# Mutating a nanobody against a Streptomycetaceae SseB protein N-terminal domain-containing protein

Target, the SseB protein N-terminal domain-containing protein: MQYTGVGDALTLLAEFRAGLVLVPQISPGGPVWTGDQGGVRWIYAFTDEAELVSFATARAHQGGVLDYLTVYGARLLDVGVPAVGVPAGVALNVAGSMPMLFPPVRGIVPDAAAVDGR

Starting nanobody binder, numbered sequentially along its chain: QVQLVESGGGLVQAGGSLRLSCAASGYTSSISDYGWFRQAPGKEREGVAAMFSDGGGTLYADSVKGRFTISRDKGKNTVYLQMDSLKPEDTATYYCAAASSTSKNSGFDQWGQGTQVTVSS

Co-folded model of the target and the binder:
Amino acid sequence: MQYTGVGDALTLLAEFRAGLVLVPQISPGGPVWTGDQGGVRWIYAFTDEAELVSFATARAHQGGVLDYLTVYGARLLDVGVPAVGVPAGVALNVAGSMPMLFPPVRGIVPDAAAVDGR
Amino acid sequence: QVQLVESGGGLVQAGGSLRLSCAASGYTSSISDYGWFRQAPGKEREGVAAMFSDGGGTLYADSVKGRFTISRDKGKNTVYLQMDSLKPEDTATYYCAAASSTSKNSGFDQWGQGTQVTVSS
């Protein structure tokens, strides 16, 4: 069987790191949205406004236009995740057809922020 | 070739405030992001706050949300951490860190020497 999981994940990670994503904010210039699931704090990120709108709609957000910033995915993993102070990762396009998680494991986030110790 | 120097630490009573400064020198045009970390004796270093300089966005550890504010002096290479409503649990050595825009595979790769903050009860 040909490699079907890890290699695809590494390619997707590289593409995520190199691309710009939209990160919703609680207020202009303020903290970004996060959510807790599975013992991990997830920073929400979206590849475009349509994905962001889908997320807002799925969470029954009725406040009109969400504030967001645009950053490289690498900055969320390398700067954002370590600053959270608890196990953290990035959740990409979670209300869309191709959601993706970047969990706090070695090879995805900086080693100091990784929690894989099984 | 960036150097970071923290200042503003000290002894303060619980409920008090301190403002830490981080002065960056050298090839500072390569810095895109700043962060504050802390380490208490016997504990691992933990993130406190980060600032994305390209978009003005911030992140805070849950333990400091609403009490600490990261900010930057426009036009100067100085980053601040305003610490209000300080608690004994905030006692730690605080480190400034910077991430270069020229390396997408490295996070915080420049670190200061640290400044001590001690909060007495």

All structures and binding effects described here were computed, and none was measured.

## 1. Ala50→Ile and Ser101→Thr

Ala50→Ile and Ser101→Thr in the binder, compared with the starting design, produced far looser predicted binding. Ala50 in CDR2 had grazed the target's Val79 and Ala83, and Ser101 in CDR3 had grazed its Arg75. The mutant could not be placed reliably on the target. Both new side chains were larger and β-branched, but their effects could not be separated.

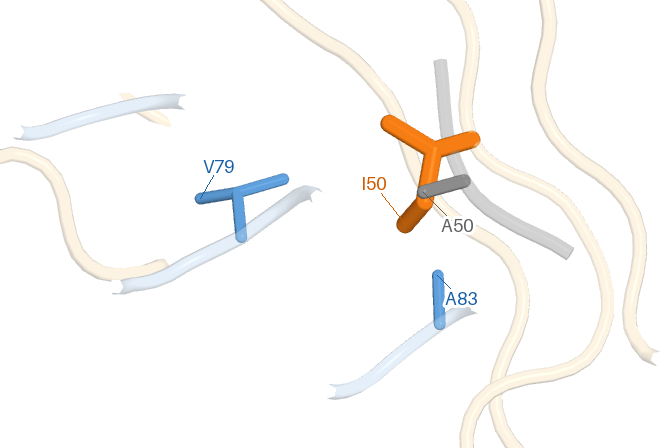
Ala50→Ile near Val79 and Ala83, with the old side chain in gray, the new one in orange and target residues in blue. These views use one predicted model apiece and draw its polar contacts as dashes; the discussion ignores those that don't recur across predictions.

## 2. Thr58→Trp

The predicted effect of Thr58→Trp was highly unfavorable for binding. Thr58 in CDR2 had formed a backbone-to-backbone hydrogen bond with the target's Val32, whereas the mutant had no dependable binding mode. Such bonds require two chains to lie close and in register, which a bulky indole may have prevented.

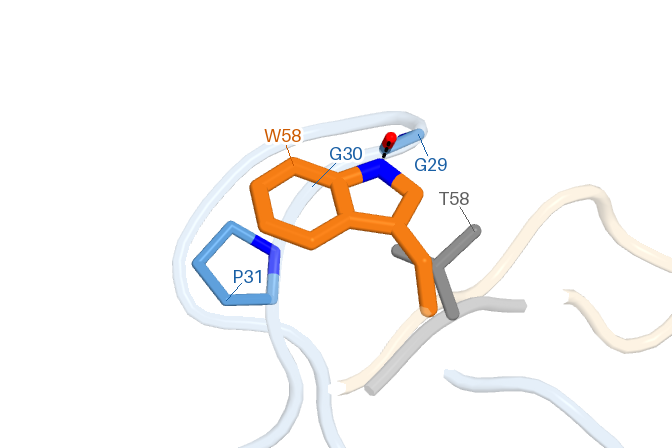
Thr58→Trp beside target residues Gly29, Gly30 and Pro31.

## 3. Phe52→Trp

According to the structural model, Phe52→Trp increased binding. Phe52 in CDR2 had rested against the target's Arg75, Val79 and Gly80. Tryptophan kept these contacts, reached Val32, Leu69, Val71 and Leu76, and hydrogen-bonded to the backbone of Arg75. Its larger ring probably filled this hydrophobic site better, while offering an NH donor that phenylalanine lacks. This mutant became the best design so far.

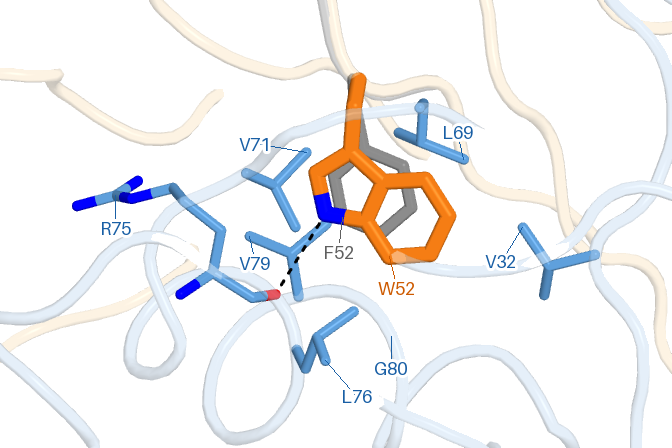
Phe52→Trp among target residues Val32, Leu69, Val71, Arg75, Leu76, Val79 and Gly80.

## 4. Gly107→Tyr

In the Gly107→Tyr mutant, the predicted interaction was greatly weakened. Gly107 in CDR3 had only brushed the target's Asp78, and with tyrosine the binder's position became uncertain. The contacts did not explain the loss, and Gly107 was kept.

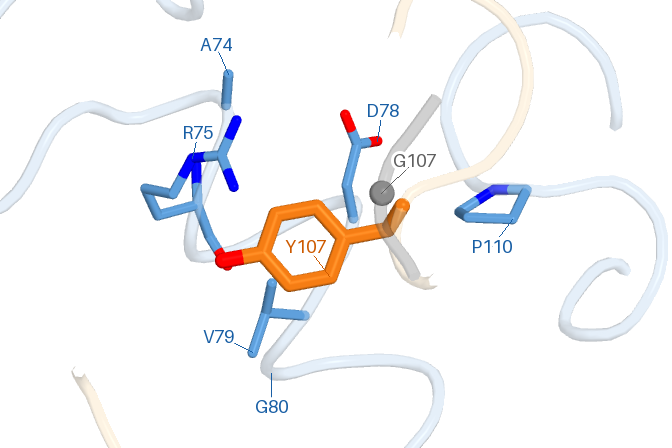
Gly107→Tyr, overlaid on the earlier design's pose, near target residues Arg75, Asp78, Val79 and Pro110.

## 5. Gly107→Pro

Gly107→Pro gave much looser predicted binding than the best design so far. In place of glycine's light contact with the target's Asp78, there was no well-defined complex. Proline restricts the backbone and removes its NH, so it may have distorted CDR3.

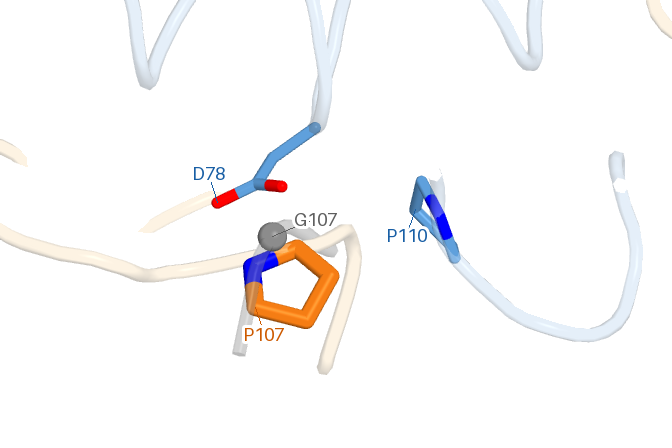
Gly107→Pro near target residues Asp78 and Pro110.

## 6. Lys104→Phe

The computed effect of Lys104→Phe was strongly unfavorable. Lys104 in CDR3 had made a backbone hydrogen bond with the target's Arg17 in the starting design, but had no persistent target contact in the best design so far. The mutant nevertheless lacked a reliable docking position, a result that no lost contact accounted for.

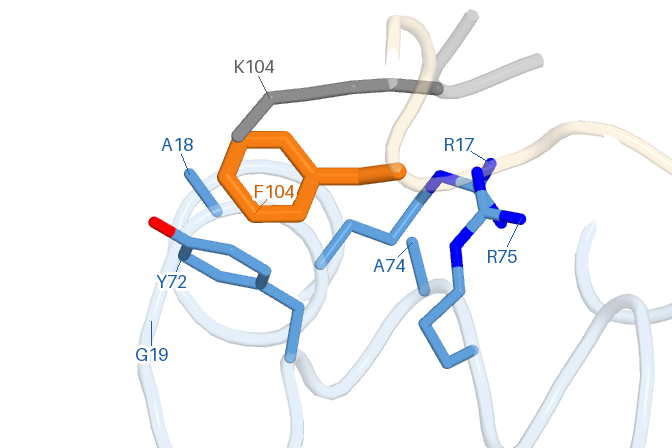
Lys104→Phe, overlaid on the earlier design's pose, near target residues Arg17, Tyr72, Ala74 and Arg75.

## 7. Leu59→Met

In the model, Leu59→Met sharply decreased binding. Leu59 in CDR2 had lain against the target's Gly80 and Val84, and the methionine mutant could not be positioned with confidence. Both residues are hydrophobic, so shape probably mattered: branched leucine may have fitted this helical surface better than a longer, more flexible chain.

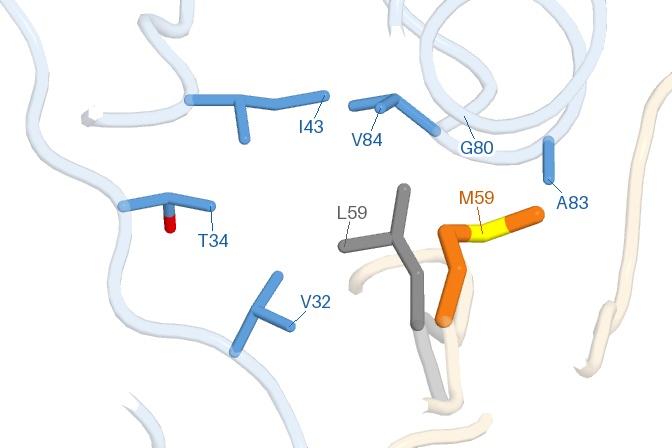
Leu59→Met, overlaid on the earlier design's pose, near target residues Val32, Ile43, Gly80, Ala83 and Val84.

## 8. Gly55→Ala

In the Gly55→Ala mutant, the predicted interaction was strengthened. Gly55 in CDR2 had skimmed the target's Gln25, Gly29 and Leu69. Alanine packed against Leu69, and the binder's neighboring Gly56 gained a backbone hydrogen bond with Gln25. The added methyl group probably supplied hydrophobic contact while steadying a glycine-rich loop. Ala55 joined Trp52 in the best design so far.

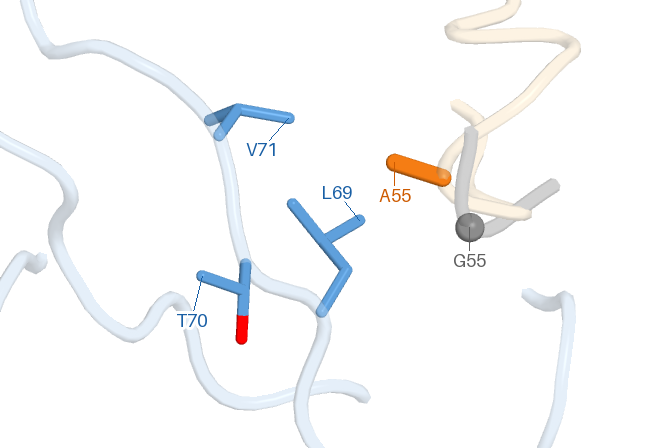
Gly55→Ala beside target residues Leu69, Thr70 and Val71.

## 9. Ala50→Phe

Relative to the best design so far, Ala50→Phe produced far looser predicted binding. Ala50 had lightly touched the target's Val79 and Ala83, but phenylalanine left no credible bound arrangement. Together with the earlier mutant containing Ile50, this suggested that there was little room here, however suitable a hydrophobic group might seem.

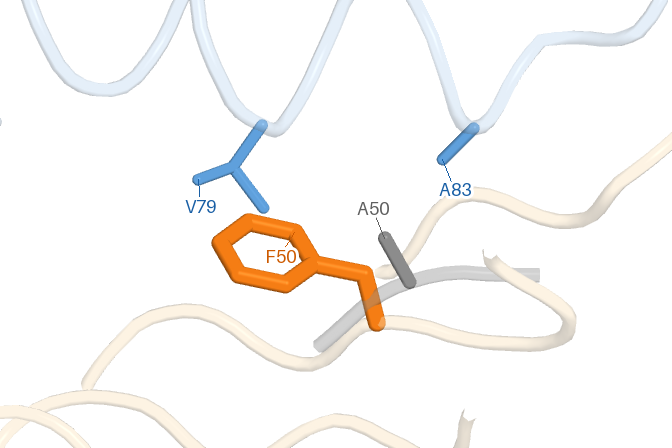
Ala50→Phe facing target residues Val79 and Ala83.

## 10. Phe108→Asp

For Phe108→Asp, the predicted effect on binding was very unfavorable. Phe108 in CDR3 had covered the target's Val79, whereas the mutant had no clear placement. Aspartate removed the aromatic surface and introduced a negative charge that would probably be costly beside both this valine and the target's Asp78.

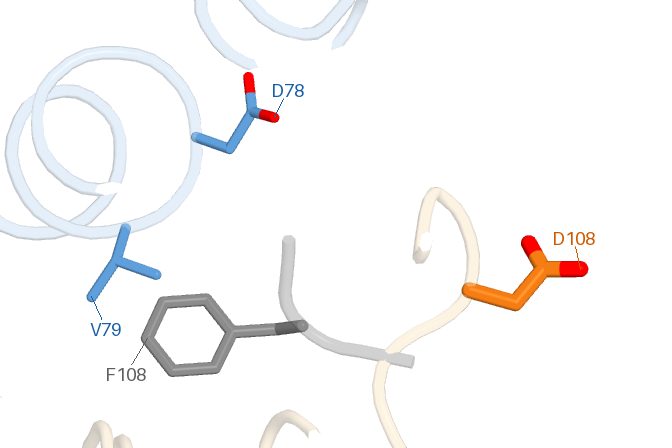
Phe108→Asp, overlaid on the earlier design's pose, beside target residues Asp78 and Val79.

## 11. Gly57→Asn

According to the model, Gly57→Asn greatly decreased binding. Gly57 in CDR2 had made glancing contact with the target's Gln25, Gly29, Gly30 and Leu69. With asparagine, no trustworthy complex emerged. The loop may have passed too close to the target to admit a side chain.

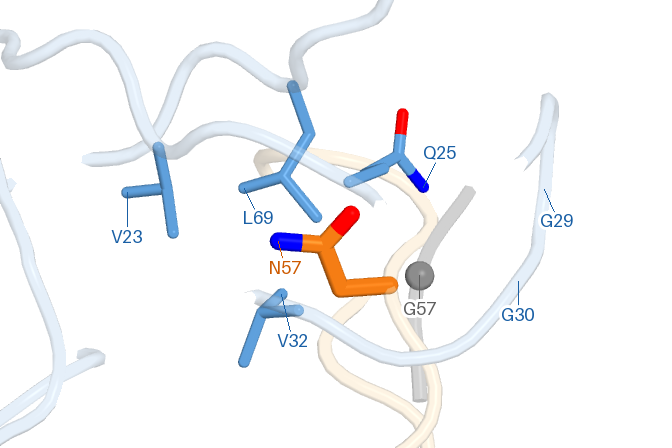
Gly57→Asn, overlaid on the earlier design's pose, near target residues Gln25, Gly29, Gly30 and Leu69.

## 12. Asp33→Tyr

In the Asp33→Tyr mutant, the modelled interaction was severely weakened. Asp33 in CDR1 had formed a salt bridge with the target's Arg75 and packed against its Val79. The mutant's orientation was unresolved. Neutral tyrosine could not replace the charge pairing, and its bulk may have added to the cost.

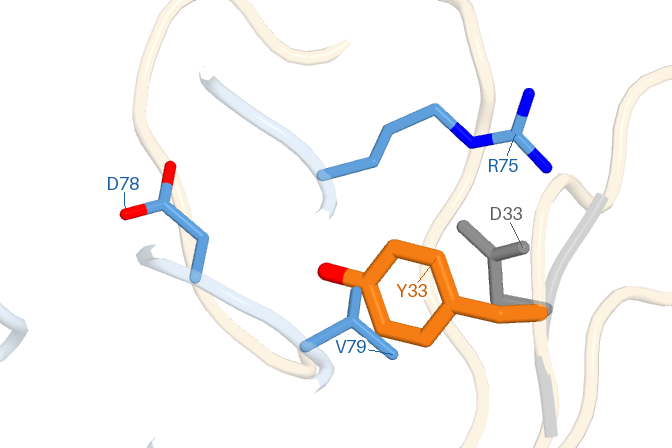
Asp33→Tyr, overlaid on the earlier design's pose, near target residues Arg75, Asp78 and Val79.

## 13. Gly107→Tyr and Phe108→Tyr

Gly107→Tyr and Phe108→Tyr together produced tighter predicted binding than the best design so far. Where glycine had scarcely reached the target's Asp78, Tyr107 packed against Asp78 and Pro110. Tyr108 preserved the contact with the target's Val79, extended to Pro82 and hydrogen-bonded to the Val79 backbone, as its new hydroxyl would allow.

Gly107→Tyr had fared badly in mutant 4, so its effect apparently depended on context, whether Tyr108 or the since-acquired Ala55. Phe108→Tyr was never tested alone, and neither mutation could be given sole credit. Both were carried forward.

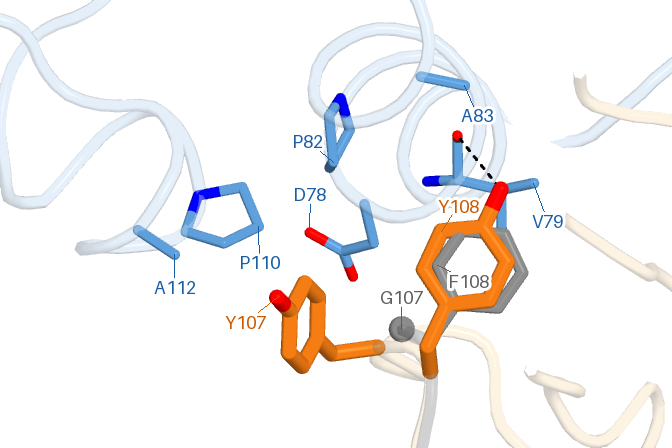
Gly107→Tyr and Phe108→Tyr near target residues Asp78, Val79, Pro82 and Pro110.

## 14. Gly57→Ser

The computed effect of Gly57→Ser was highly unfavorable. Gly57 still lay lightly against the target's Gln25, Gly29, Gly30 and Leu69, and even serine left the binding mode uncertain. As with asparagine, the likely cause was either lack of space or a backbone conformation that suited only glycine.

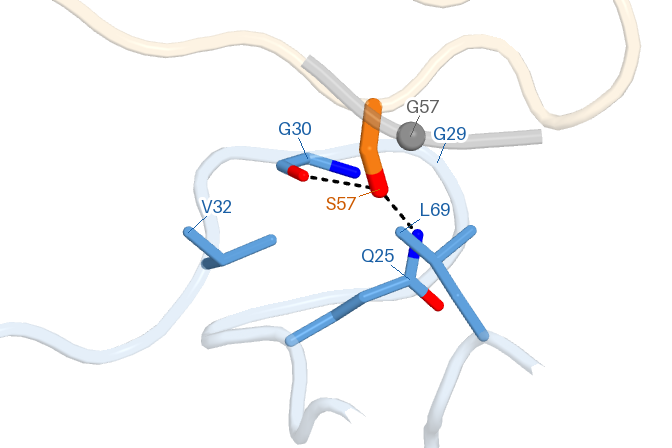
Gly57→Ser near target residues Gln25, Gly29, Gly30, Val32 and Leu69.

## 15. Gly57→Trp and Thr58→Pro

In the structural model, Gly57→Trp with Thr58→Pro decreased binding drastically. Beside the closely placed Gly57, Thr58 had made backbone-to-backbone hydrogen bonds with the target's Gly30 and Val32. The mutant could not be docked convincingly. Either mutation might have been responsible, since tryptophan added bulk where smaller residues had fared poorly and proline has no backbone NH to donate.

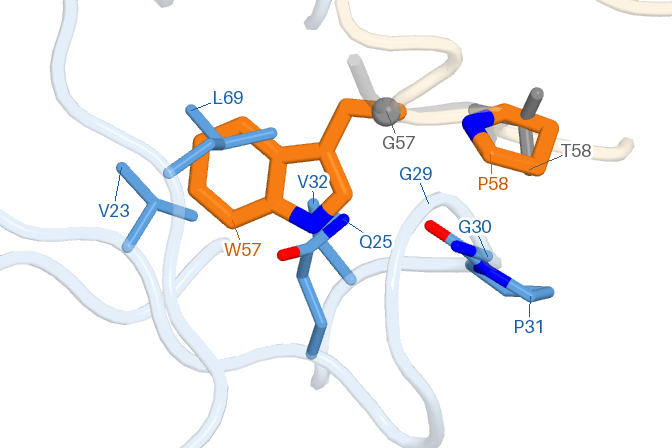
Gly57→Trp and Thr58→Pro, overlaid on the earlier design's pose, near target residues Gln25, Gly29, Gly30, Pro31 and Val32.

## 16. Asp54→Leu

In the Asp54→Leu mutant, the predicted interaction was much weaker. Asp54 in CDR2 had, like Asp33, formed a salt bridge with the target's Arg75. With leucine, which is similar in shape but uncharged, the model found no reliable complex. This suggested that the arginine was best met by both carboxylates.

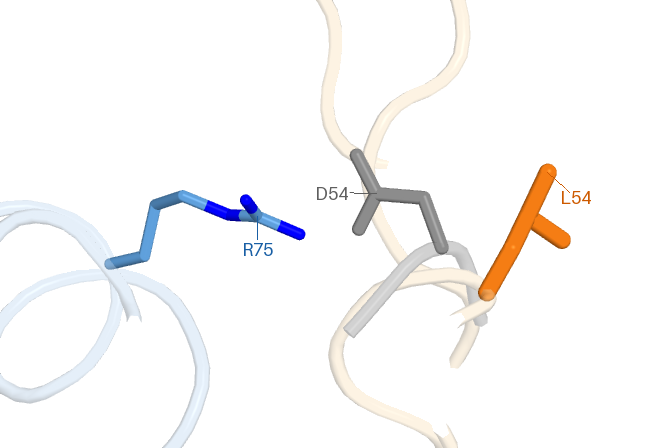
Asp54→Leu, overlaid on the earlier design's pose, beside the target's Arg75.

## 17. Trp52→Phe

The reversion Trp52→Phe produced far looser predicted binding than the best design so far. Phenylalanine still packed against the target's Arg75, Leu76 and Val79, but gave up Val32, Val71, Gly80 and the hydrogen bond to the Arg75 backbone. Elsewhere, the binder's Asp54 lost its salt bridge with Arg75, Gly56 its bond to Gln25, and Leu59 its contact with Ala83. Tryptophan therefore appeared to seat the whole of CDR2.

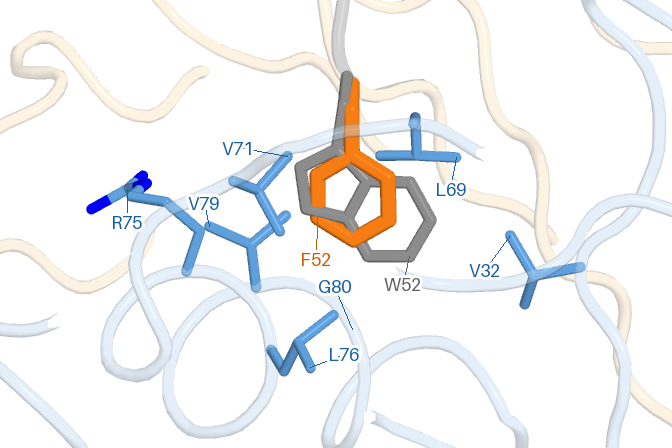
Trp52→Phe among target residues Val32, Leu69, Val71, Arg75, Leu76, Val79 and Gly80.

## 18. Tyr107→Leu

The predicted effect of Tyr107→Leu was strongly unfavorable. Tyr107 had lain against the target's Asp78 and Pro110, while the leucine mutant had no well-supported position. Aromatic rings pack well on proline, and in this background a flat ring with a polar tip probably suited the site better than an aliphatic branch.

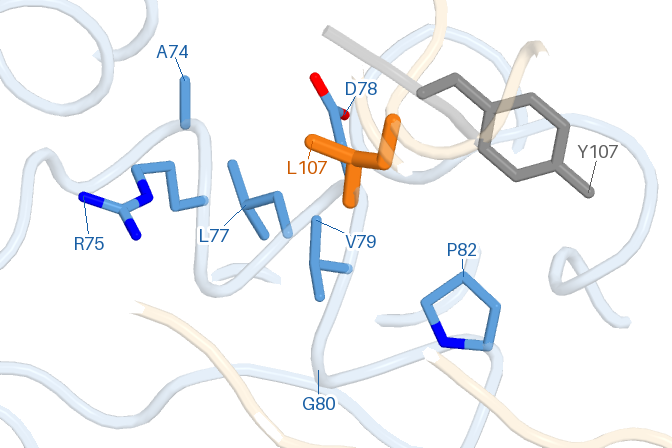
Tyr107→Leu, overlaid on the earlier design's pose, near target residues Arg75, Asp78, Val79 and Pro82.

## The final design

The best design overall was mutant 13, which carried Phe52→Trp, Gly55→Ala, Gly107→Tyr and Phe108→Tyr. Its interface was modelled with confidence, and its predicted binding was far better than that of the starting design.

Final sequence: QVQLVESGGGLVQAGGSLRLSCAASGYTSSISDYGWFRQAPGKEREGVAAMWSDAGGTLYADSVKGRFTISRDKGKNTVYLQMDSLKPEDTATYYCAAASSTSKNSYYDQWGQGTQVTVSS

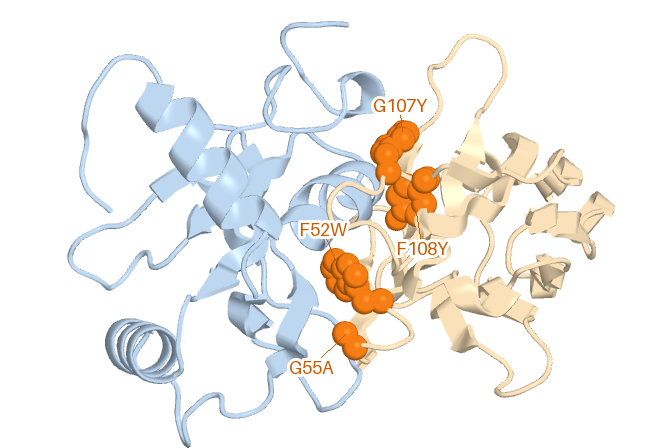
The final complex, with the target in pale blue, the binder in pale orange and side chains that differ from the start as orange spheres.

## What the target wants from a binder

The predictions favored a binder centered on the target's helical surface from Arg75 to Val84. Tryptophan at binder position 52 anchored the interface, combining broad hydrophobic packing with a backbone hydrogen bond. Aspartates at 33 and 54 paired with the target's Arg75, leucine at 59 covered the nonpolar surface around its Gly80 and Val84, and tyrosines at 107 and 108, introduced together, spanned its Asp78, Val79, Pro82 and Pro110.

Close approaches favored small binder residues: alanine at 50 and 55, glycine at 57, and threonine at 58, whose backbone paired with the target's Gly30 and Val32. In the framework, Phe37 and Tyr60 packed against the target's Pro82 and Pro31, while Glu44 and Asp62 formed salt bridges with its Arg118 and Arg41, although no mutant tested these positions.

The predictions argued against adding bulk at binder positions 50 or 58, placing a side chain at 57, shrinking Trp52, neutralizing either aspartate facing the target's Arg75, or putting a negative charge at 108. They also disfavored methionine at 59, phenylalanine at 104, and proline or leucine at 107.